Substitutions in an antibody Fv against a YorD domain protein

The target is the bacteriophage SP-beta YorD domain-containing protein from Bacillus cereus.

Target sequence: MRIYILVRDDIVVAYSEDIYLDGSIEMYIEEIPNDLIDGYYKLINGEIVIDEILKEEILNSQKPPVLDEPKPNEVDVLKQQNAFLTKQVAELNLSNKVLAQQQASLLKILAEKGIL

Starting Fv, with its heavy and light chains each numbered sequentially: VH: EVQLQQSGPELVQPGASVKISCKTSGYTFTERSIHWVKQSHGKSLEWIGGIYLVQDKISYKQSFKDKATLTVDKSSSTAYMELNSLTSEDSAVYYCATGQFLYWGQGTLVTVSA VL: DILLTQSPAILSVSPGERVSFSCRASQSVSNFVHWFQQRINGSPRLLIEYVRYLVSGIPSRFSGSGSGTDFTLTINSVESEDIADYYCQQQYGYLLTFGSGTKLEIK

The predicted pose of the binder on its target:
Amino acid sequence: MRIYILVRDDIVVAYSEDIYLDGSIEMYIEEIPNDLIDGYYKLINGEIVIDEILKEEILNSQKPPVLDEPKPNEVDVLKQQNAFLTKQVAELNLSNKVLAQQQASLLKILAEKGIL
Amino acid sequence: EVQLQQSGPELVQPGASVKISCKTSGYTFTERSIHWVKQSHGKSLEWIGGIYLVQDKISYKQSFKDKATLTVDKSSSTAYMELNSLTSEDSAVYYCATGQFLYWGQGTLVTVSA
Amino acid sequence: DILLTQSPAILSVSPGERVSFSCRASQSVSNFVHWFQQRINGSPRLLIEYVRYLVSGIPSRFSGSGSGTDFTLTINSVESEDIADYYCQQQYGYLLTFGSGTKLEIK
């Protein structure tokens, strides 16, 4: 079926079956998705595709806030997350130091062999 | 760049007619609709009508069907609106705009004096 | 003709406040709703097309929402340059309509 599709930054923002929308692209599709104008369809290389990452972002933003009530342990959860992240940063820093030491050892060997 | 340049202000007597031009540039004239909007002093915007060039259709708000006549000259990329049988109620600024209303003319002041 | 009712006629707010403009259609217009700003002595300026899509060059403090018959324009934090009249418009079909407008005043 013929439709006129309007895009902005590749995102499908509007369509019409019968009325030409100024600046729209004429194309033929089998069936119009019910969610075509929900903000996560793109027109890429002449095809209508779903941006699954954008779809998840939009659908999650439509959910009501879950954390409006104070929860017991909310501060404790954040403290645990911070401690975990701090540990991961420390482990990455240690790994970086070990890799730097290994690289320095390799360069020293190559210099002794006259390769460098 | 897209530009819509309207003809200059008009001072006319009651019962006369006026023809306002809207010369377009910077896009393919026949690929976009052209619309006309009235704004009386201190009042809201009022859609008059439009020419849908791709569909070859002219549409008017009912209250303007006997007041306004919309035409185009494709060879000069110019749209026109003629207002007939002018009264003081027709004194206003008149705008032309492209179909998505992203681009507007500067407006044409029409003053109908007694 | 599809009637667009804007309310209130005048909004008066302090700088930095959040403000919302209401537009109600007499029948469903899908997502064919657009918002315009008009400063004194200026031509109308398109802010938002198709309910929520911000036009290039318009500040991000402007946003739009709604569907069917009820539509809202929001300025997240009002600035003095936002003093203007604001209009909604519907483009559902070949007969277009502007709303009556809402004047924004800054205290």

All structures and binding changes here are computed predictions, not measurements.

1. Heavy V54 and Q55 both rest against target Y20. Do heavy V54T and Q55D together loosen the hold on the target? Yes, the predicted hold is weaker, and the starting design remains the parent. The binder shifts, with T54 still on Y20 but D55 only grazing target I19 and Y20. A more polar pair probably suits this hydrophobic patch less well.

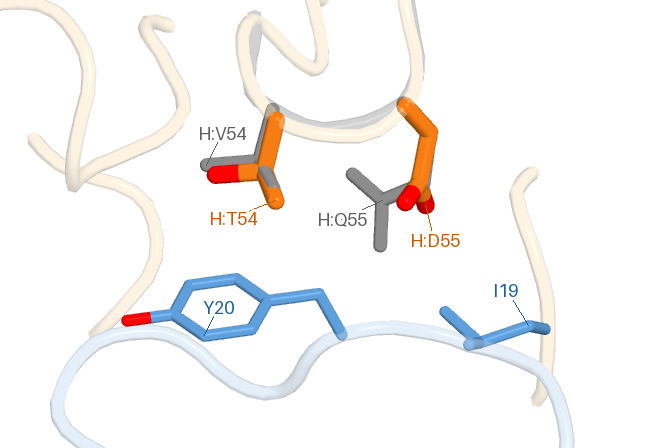
Heavy V54T and Q55D beside target I19 and Y20, with old side chains gray, new ones orange and target residues blue. Dashes in these pictures mark polar contacts in a single prediction; the text counts only contacts that most of the models share.

2. Heavy R32 lies against target D22, and light Y94 against target I19. Are heavy R32K and light Y94W worth making? Probably not, as predicted binding falls sharply. The candidate has no reliable modelled pose, so contacts cannot show which of these seemingly conservative substitutions is responsible.

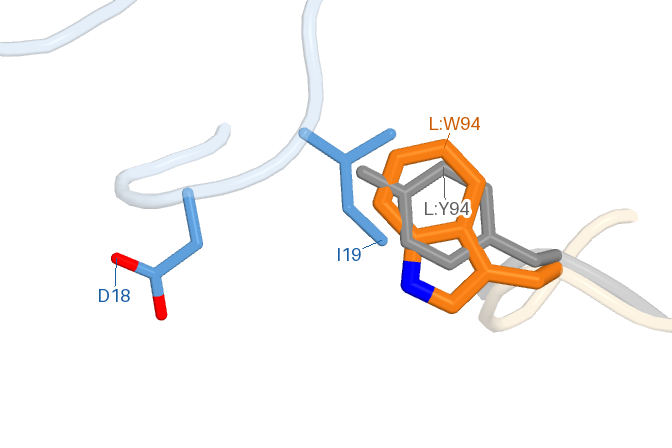
Light Y94W near target D18 and I19, overlaid on the parent's pose.

3. Heavy V54 contacts target Y20, while light N31 touches target I37 and hydrogen-bonds to the backbone of target V13. Would heavy V54Y and light N31Y be worth keeping? Yes, predicted binding improves, and this candidate becomes the parent. Y54 stays on Y20, and Y31 covers target A14 and I37 while hydrogen-bonding to the target Y15 backbone. As the binder moves, heavy Q55 gains a hydrogen bond to the target D18 backbone and light F32 leaves target L21. The rings may cover more nonpolar surface, though their contributions cannot be separated.

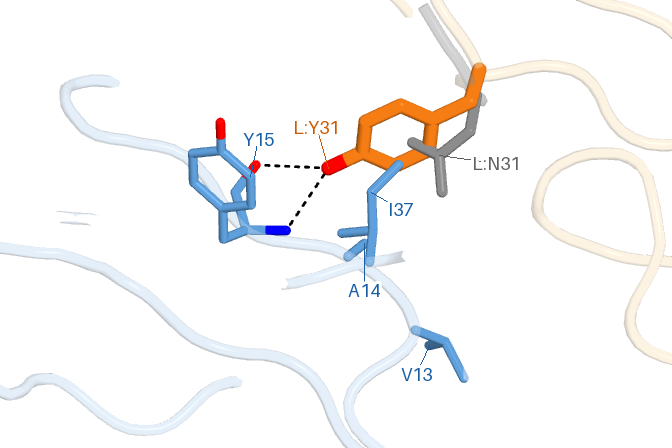
Light N31Y among target V13, A14, Y15 and I37.

4. Light E49, a framework residue, forms a salt bridge with target R8, and light Y50 sits on target L6 and A14. Is it true that light E49V with Y50D binds more poorly than the parent? Yes, far more poorly in the prediction, with no dependable pose. Removing a charge partner and putting a carboxylate against a hydrophobic strand surface are both plausible causes.

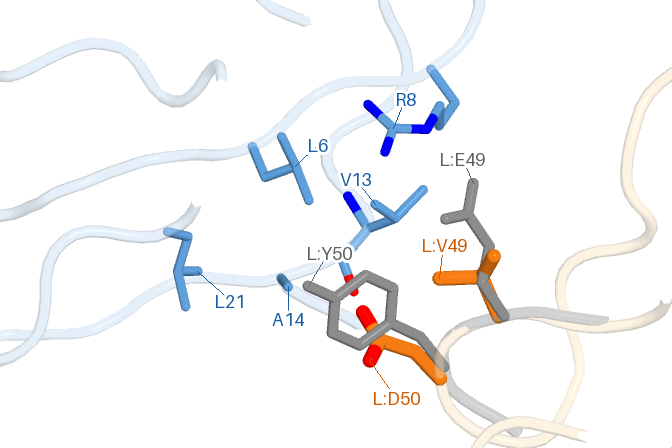
Light E49V and Y50D near target L6, R8, V13, A14 and L21, overlaid on the parent's pose.

5. In the parent, heavy Q100 rests on target D22, and light Y50 on target L6 and A14. Do heavy Q100D and light Y50F weaken or strengthen binding? They are predicted to strengthen it, and both are carried forward. In the shifted pose, F50 also reaches target V13, and D100 adds a backbone hydrogen bond to D22, despite bringing two negative charges close. Phenylalanine may suit the nonpolar patch better, but neither substitution is tested alone.

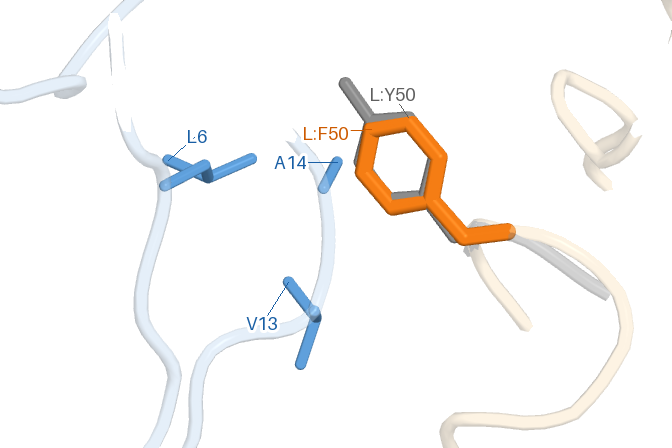
Light Y50F against target L6, V13 and A14, with the old binder overlaid on the new pose.

6. Light Y31 covers target A14 and I37 and hydrogen-bonds to the target Y15 backbone. Does light Y31R reduce the binder's grip? Yes, the modelled grip is greatly reduced. R31 touches I37 and bonds to its backbone but abandons A14 and Y15, and light F50 loses target V13 as the binder moves. This single substitution suggests that the tyrosine's reach onto the strand matters.

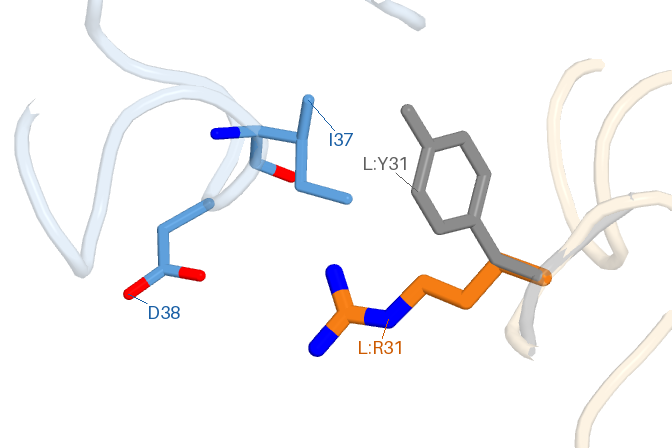
Light Y31R near target I37 and D38, with the old binder overlaid on the new pose.

7. Light Y92, in CDR-L3, has no consistent contact with the target. Is light Y92D worth trying? Probably, yes. A gain in binding is predicted, and the candidate becomes the parent. D92 makes no lasting contact either, but the binder shifts, returning light F32 to target L21 and breaking a hydrogen bond between heavy Y54 and target E26. The effect seems indirect, and the contacts do not clearly explain it.

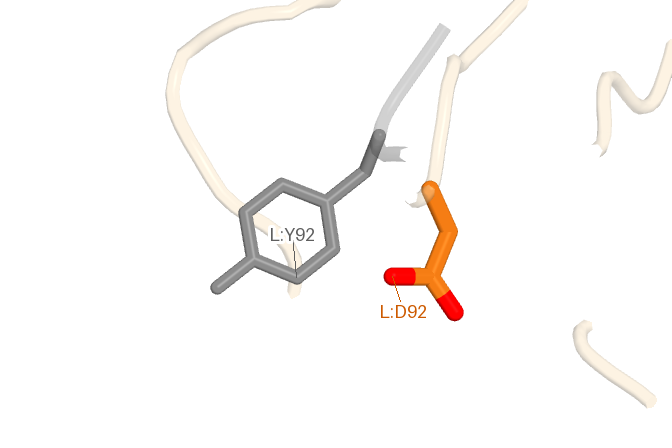
Light Y92D, with the old binder overlaid on the new pose and no target residue near enough to draw.

8. Light Y31 spans target A14, Y15 and I37, and light Y53 leans on target V13. If light Y31K and Y53F were adopted, would they be worth keeping? No, predicted binding declines. F53 keeps V13 and adds target G39, and light R52 meets target D38, but K31 only brushes I37. Given the arginine result, losing Y31 is the likelier cause.

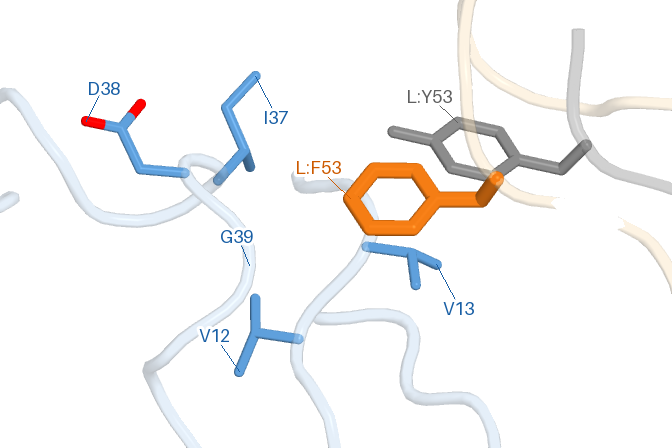
Light Y53F near target V12, V13, I37, D38 and G39.

9. Light Y31 and F50 share target A14, with Y31 also reaching target Y15 and I37, and F50 target L6 and V13. Would it be fair to expect poorer binding from light Y31D with F50L? Yes, the predicted loss is large, and no trustworthy pose emerges. Removing both rings probably leaves this surface poorly covered, although the blame cannot be divided.

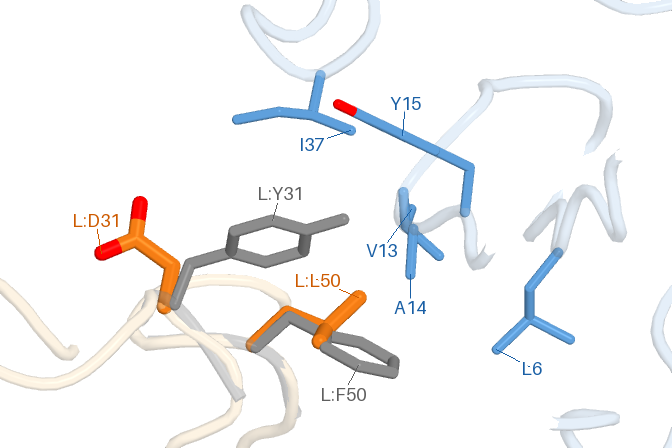
Light Y31D and F50L near target L6, V13, A14, Y15 and I37, overlaid on the parent's pose.

10. Heavy S33 makes backbone and side-chain hydrogen bonds to target D22, while light Y31 contacts target A14, Y15 and I37. Which way do heavy S33K and light Y31R move binding? They weaken it greatly in the model. The binder shifts, and K33 keeps only the backbone bond to D22 while adding one to the target Y20 backbone. Heavy Y52 meets target I19. R31 holds I37 and forms a salt bridge with target D38, which apparently cannot make up for leaving A14 and Y15.

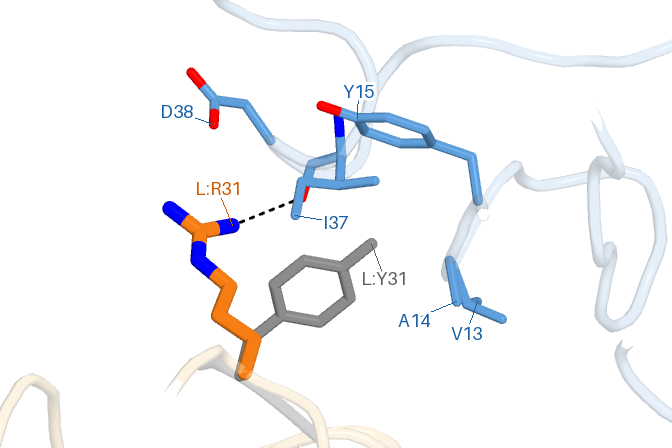
Light Y31R among target V13, A14, Y15, I37 and D38.

11. Light G93 only just reaches target I19. Does light G93L loosen the hold? No, the predicted hold is about the same, and the parent is retained. Leucine settles against I19 as the pose changes, but the added hydrophobic contact brings no evident benefit.

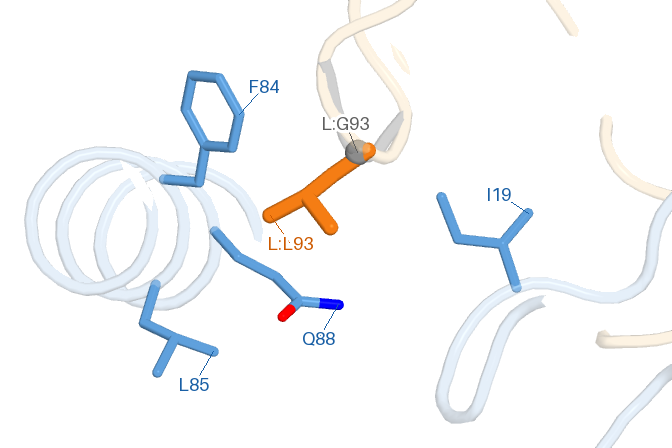
Light G93L near target I19, F84, L85 and Q88, with the old binder overlaid on the new pose.

12. Heavy S33 hydrogen-bonds twice to target D22. Is heavy S33T worthwhile? Not for binding, where little change is expected, so serine stays. T33 keeps the backbone bond and loses the other, while heavy Y54 regains its bond to target E26. Either these changes offset each other or the serine's side-chain bond matters little.

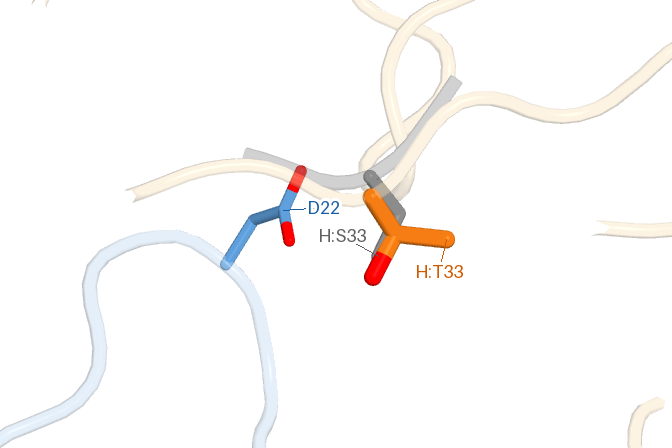
Heavy S33T beside target D22.

13. Heavy Q55 lies on target I19 and Y20 and hydrogen-bonds to the backbone of target D18 and Y20. Light Y53 touches target V13. Would heavy Q55W and light Y53K earn a place? No, predicted binding drops steeply. In an altered pose, W55 contacts target Y4, D18, I19 and Y20 but makes neither hydrogen bond. K53 lies against V13 and target R8, another positive residue. Lost bonds and charge repulsion could both contribute.

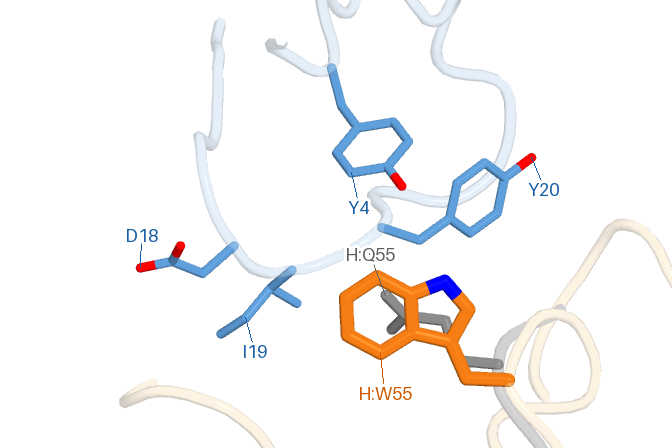
Heavy Q55W against target Y4, D18, I19 and Y20, with the old binder overlaid on the new pose.

14. Heavy R32 rests on target D22, and heavy S33 hydrogen-bonds to it. Is it true that heavy R32K with S33F binds less well than the parent? Yes, according to the prediction. The binder moves, K32 forms a salt bridge with D22, and heavy Y27 gains a hydrogen bond to it. However, F33 trades both serine bonds for packing against target Y20 and D22, and heavy D100 no longer packs against D22. A bulky ring may disturb the fit around this aspartate.

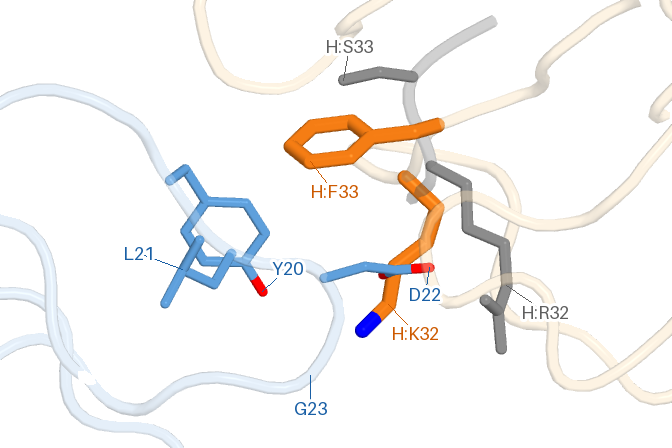
Heavy R32K and S33F near target Y20, L21, D22 and G23.

15. Heavy G99 makes a backbone hydrogen bond to target D22, and light Y53 rests on target V13. Do heavy G99N and light Y53S strengthen or weaken binding? They are predicted to weaken it severely. The pose shifts, and although N99 touches D22, both it and heavy D100 lose their backbone bonds there. S53 scarcely reaches V13. CDR-H3 may need glycine to approach closely, and serine may be too small to replace the ring.

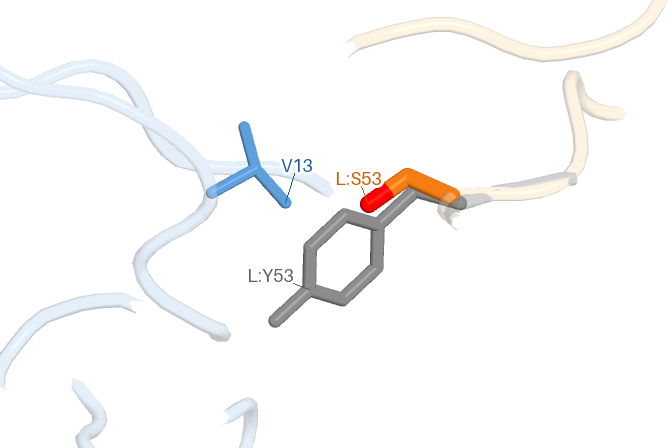
Light Y53S beside target V13, with the old binder overlaid on the new pose.

16. Heavy Y54 lies against target Y4 and Y20, and light Y31 against target A14 and I37, with a bond to the target Y15 backbone. Do heavy Y54Q and light Y31R reduce the hold? Yes, the computed hold is much weaker. With the binder displaced, Q54 merely skims target I19 and R31 keeps only I37. Y31R is costly alone, so the glutamine's share is uncertain.

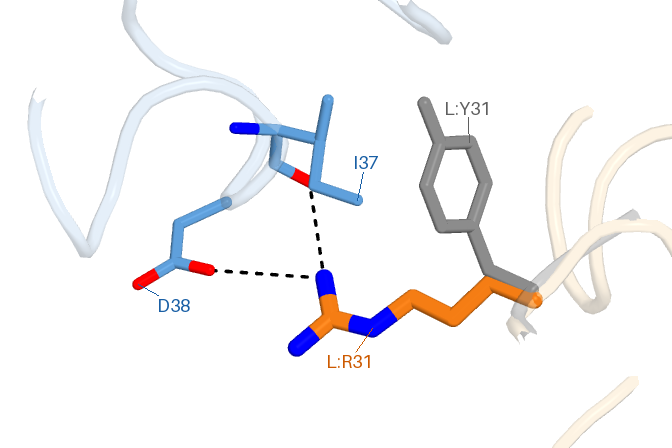
Light Y31R near target I37 and D38, with the old binder overlaid on the new pose.

The best design is candidate 7, which carries heavy V54Y and Q100D with light N31Y, Y50F and Y92D. It has a confidently modelled interface and is predicted to bind far better than the starting Fv.

Final sequence: VH: EVQLQQSGPELVQPGASVKISCKTSGYTFTERSIHWVKQSHGKSLEWIGGIYLYQDKISYKQSFKDKATLTVDKSSSTAYMELNSLTSEDSAVYYCATGDFLYWGQGTLVTVSA VL: DILLTQSPAILSVSPGERVSFSCRASQSVSYFVHWFQQRINGSPRLLIEFVRYLVSGIPSRFSGSGSGTDFTLTINSVESEDIADYYCQQQDGYLLTFGSGTKLEIK

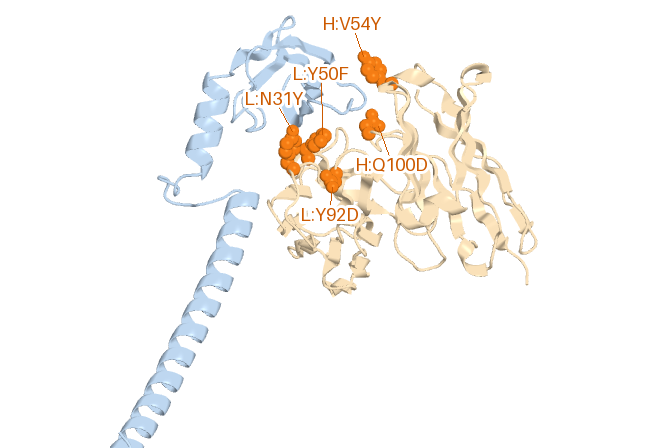
The final complex, with the target pale blue, the binder pale orange and side chains that differ from the start as orange spheres.

The predictions favor aromatic cover over target L6, V13, A14 and I37, supplied by light Y31, F50 and Y53. The evidence is clearest for Y31, which also bonds to the target Y15 backbone: every candidate with a charged residue there fares worse. Nearby, light E49 supplies a negative partner for target R8.

Around the target loop from D18 to D22, they favor rings at heavy Y54, light F32 and light Y94, with heavy Q55 bonding to the loop's backbone. Target D22 appears best served by backbone hydrogen bonds from heavy positions 33, 99 and 100, with serine or threonine at 33, glycine at 99 and heavy R32 alongside. Light D92 helps without a steady contact.

On these predictions, avoid replacing the contacting rings with small or charged side chains, crowding target D22, or giving up backbone hydrogen bonds for bulk or a new salt bridge. Much of this advice rests on paired substitutions, so it is firmer for each patch than for any single position.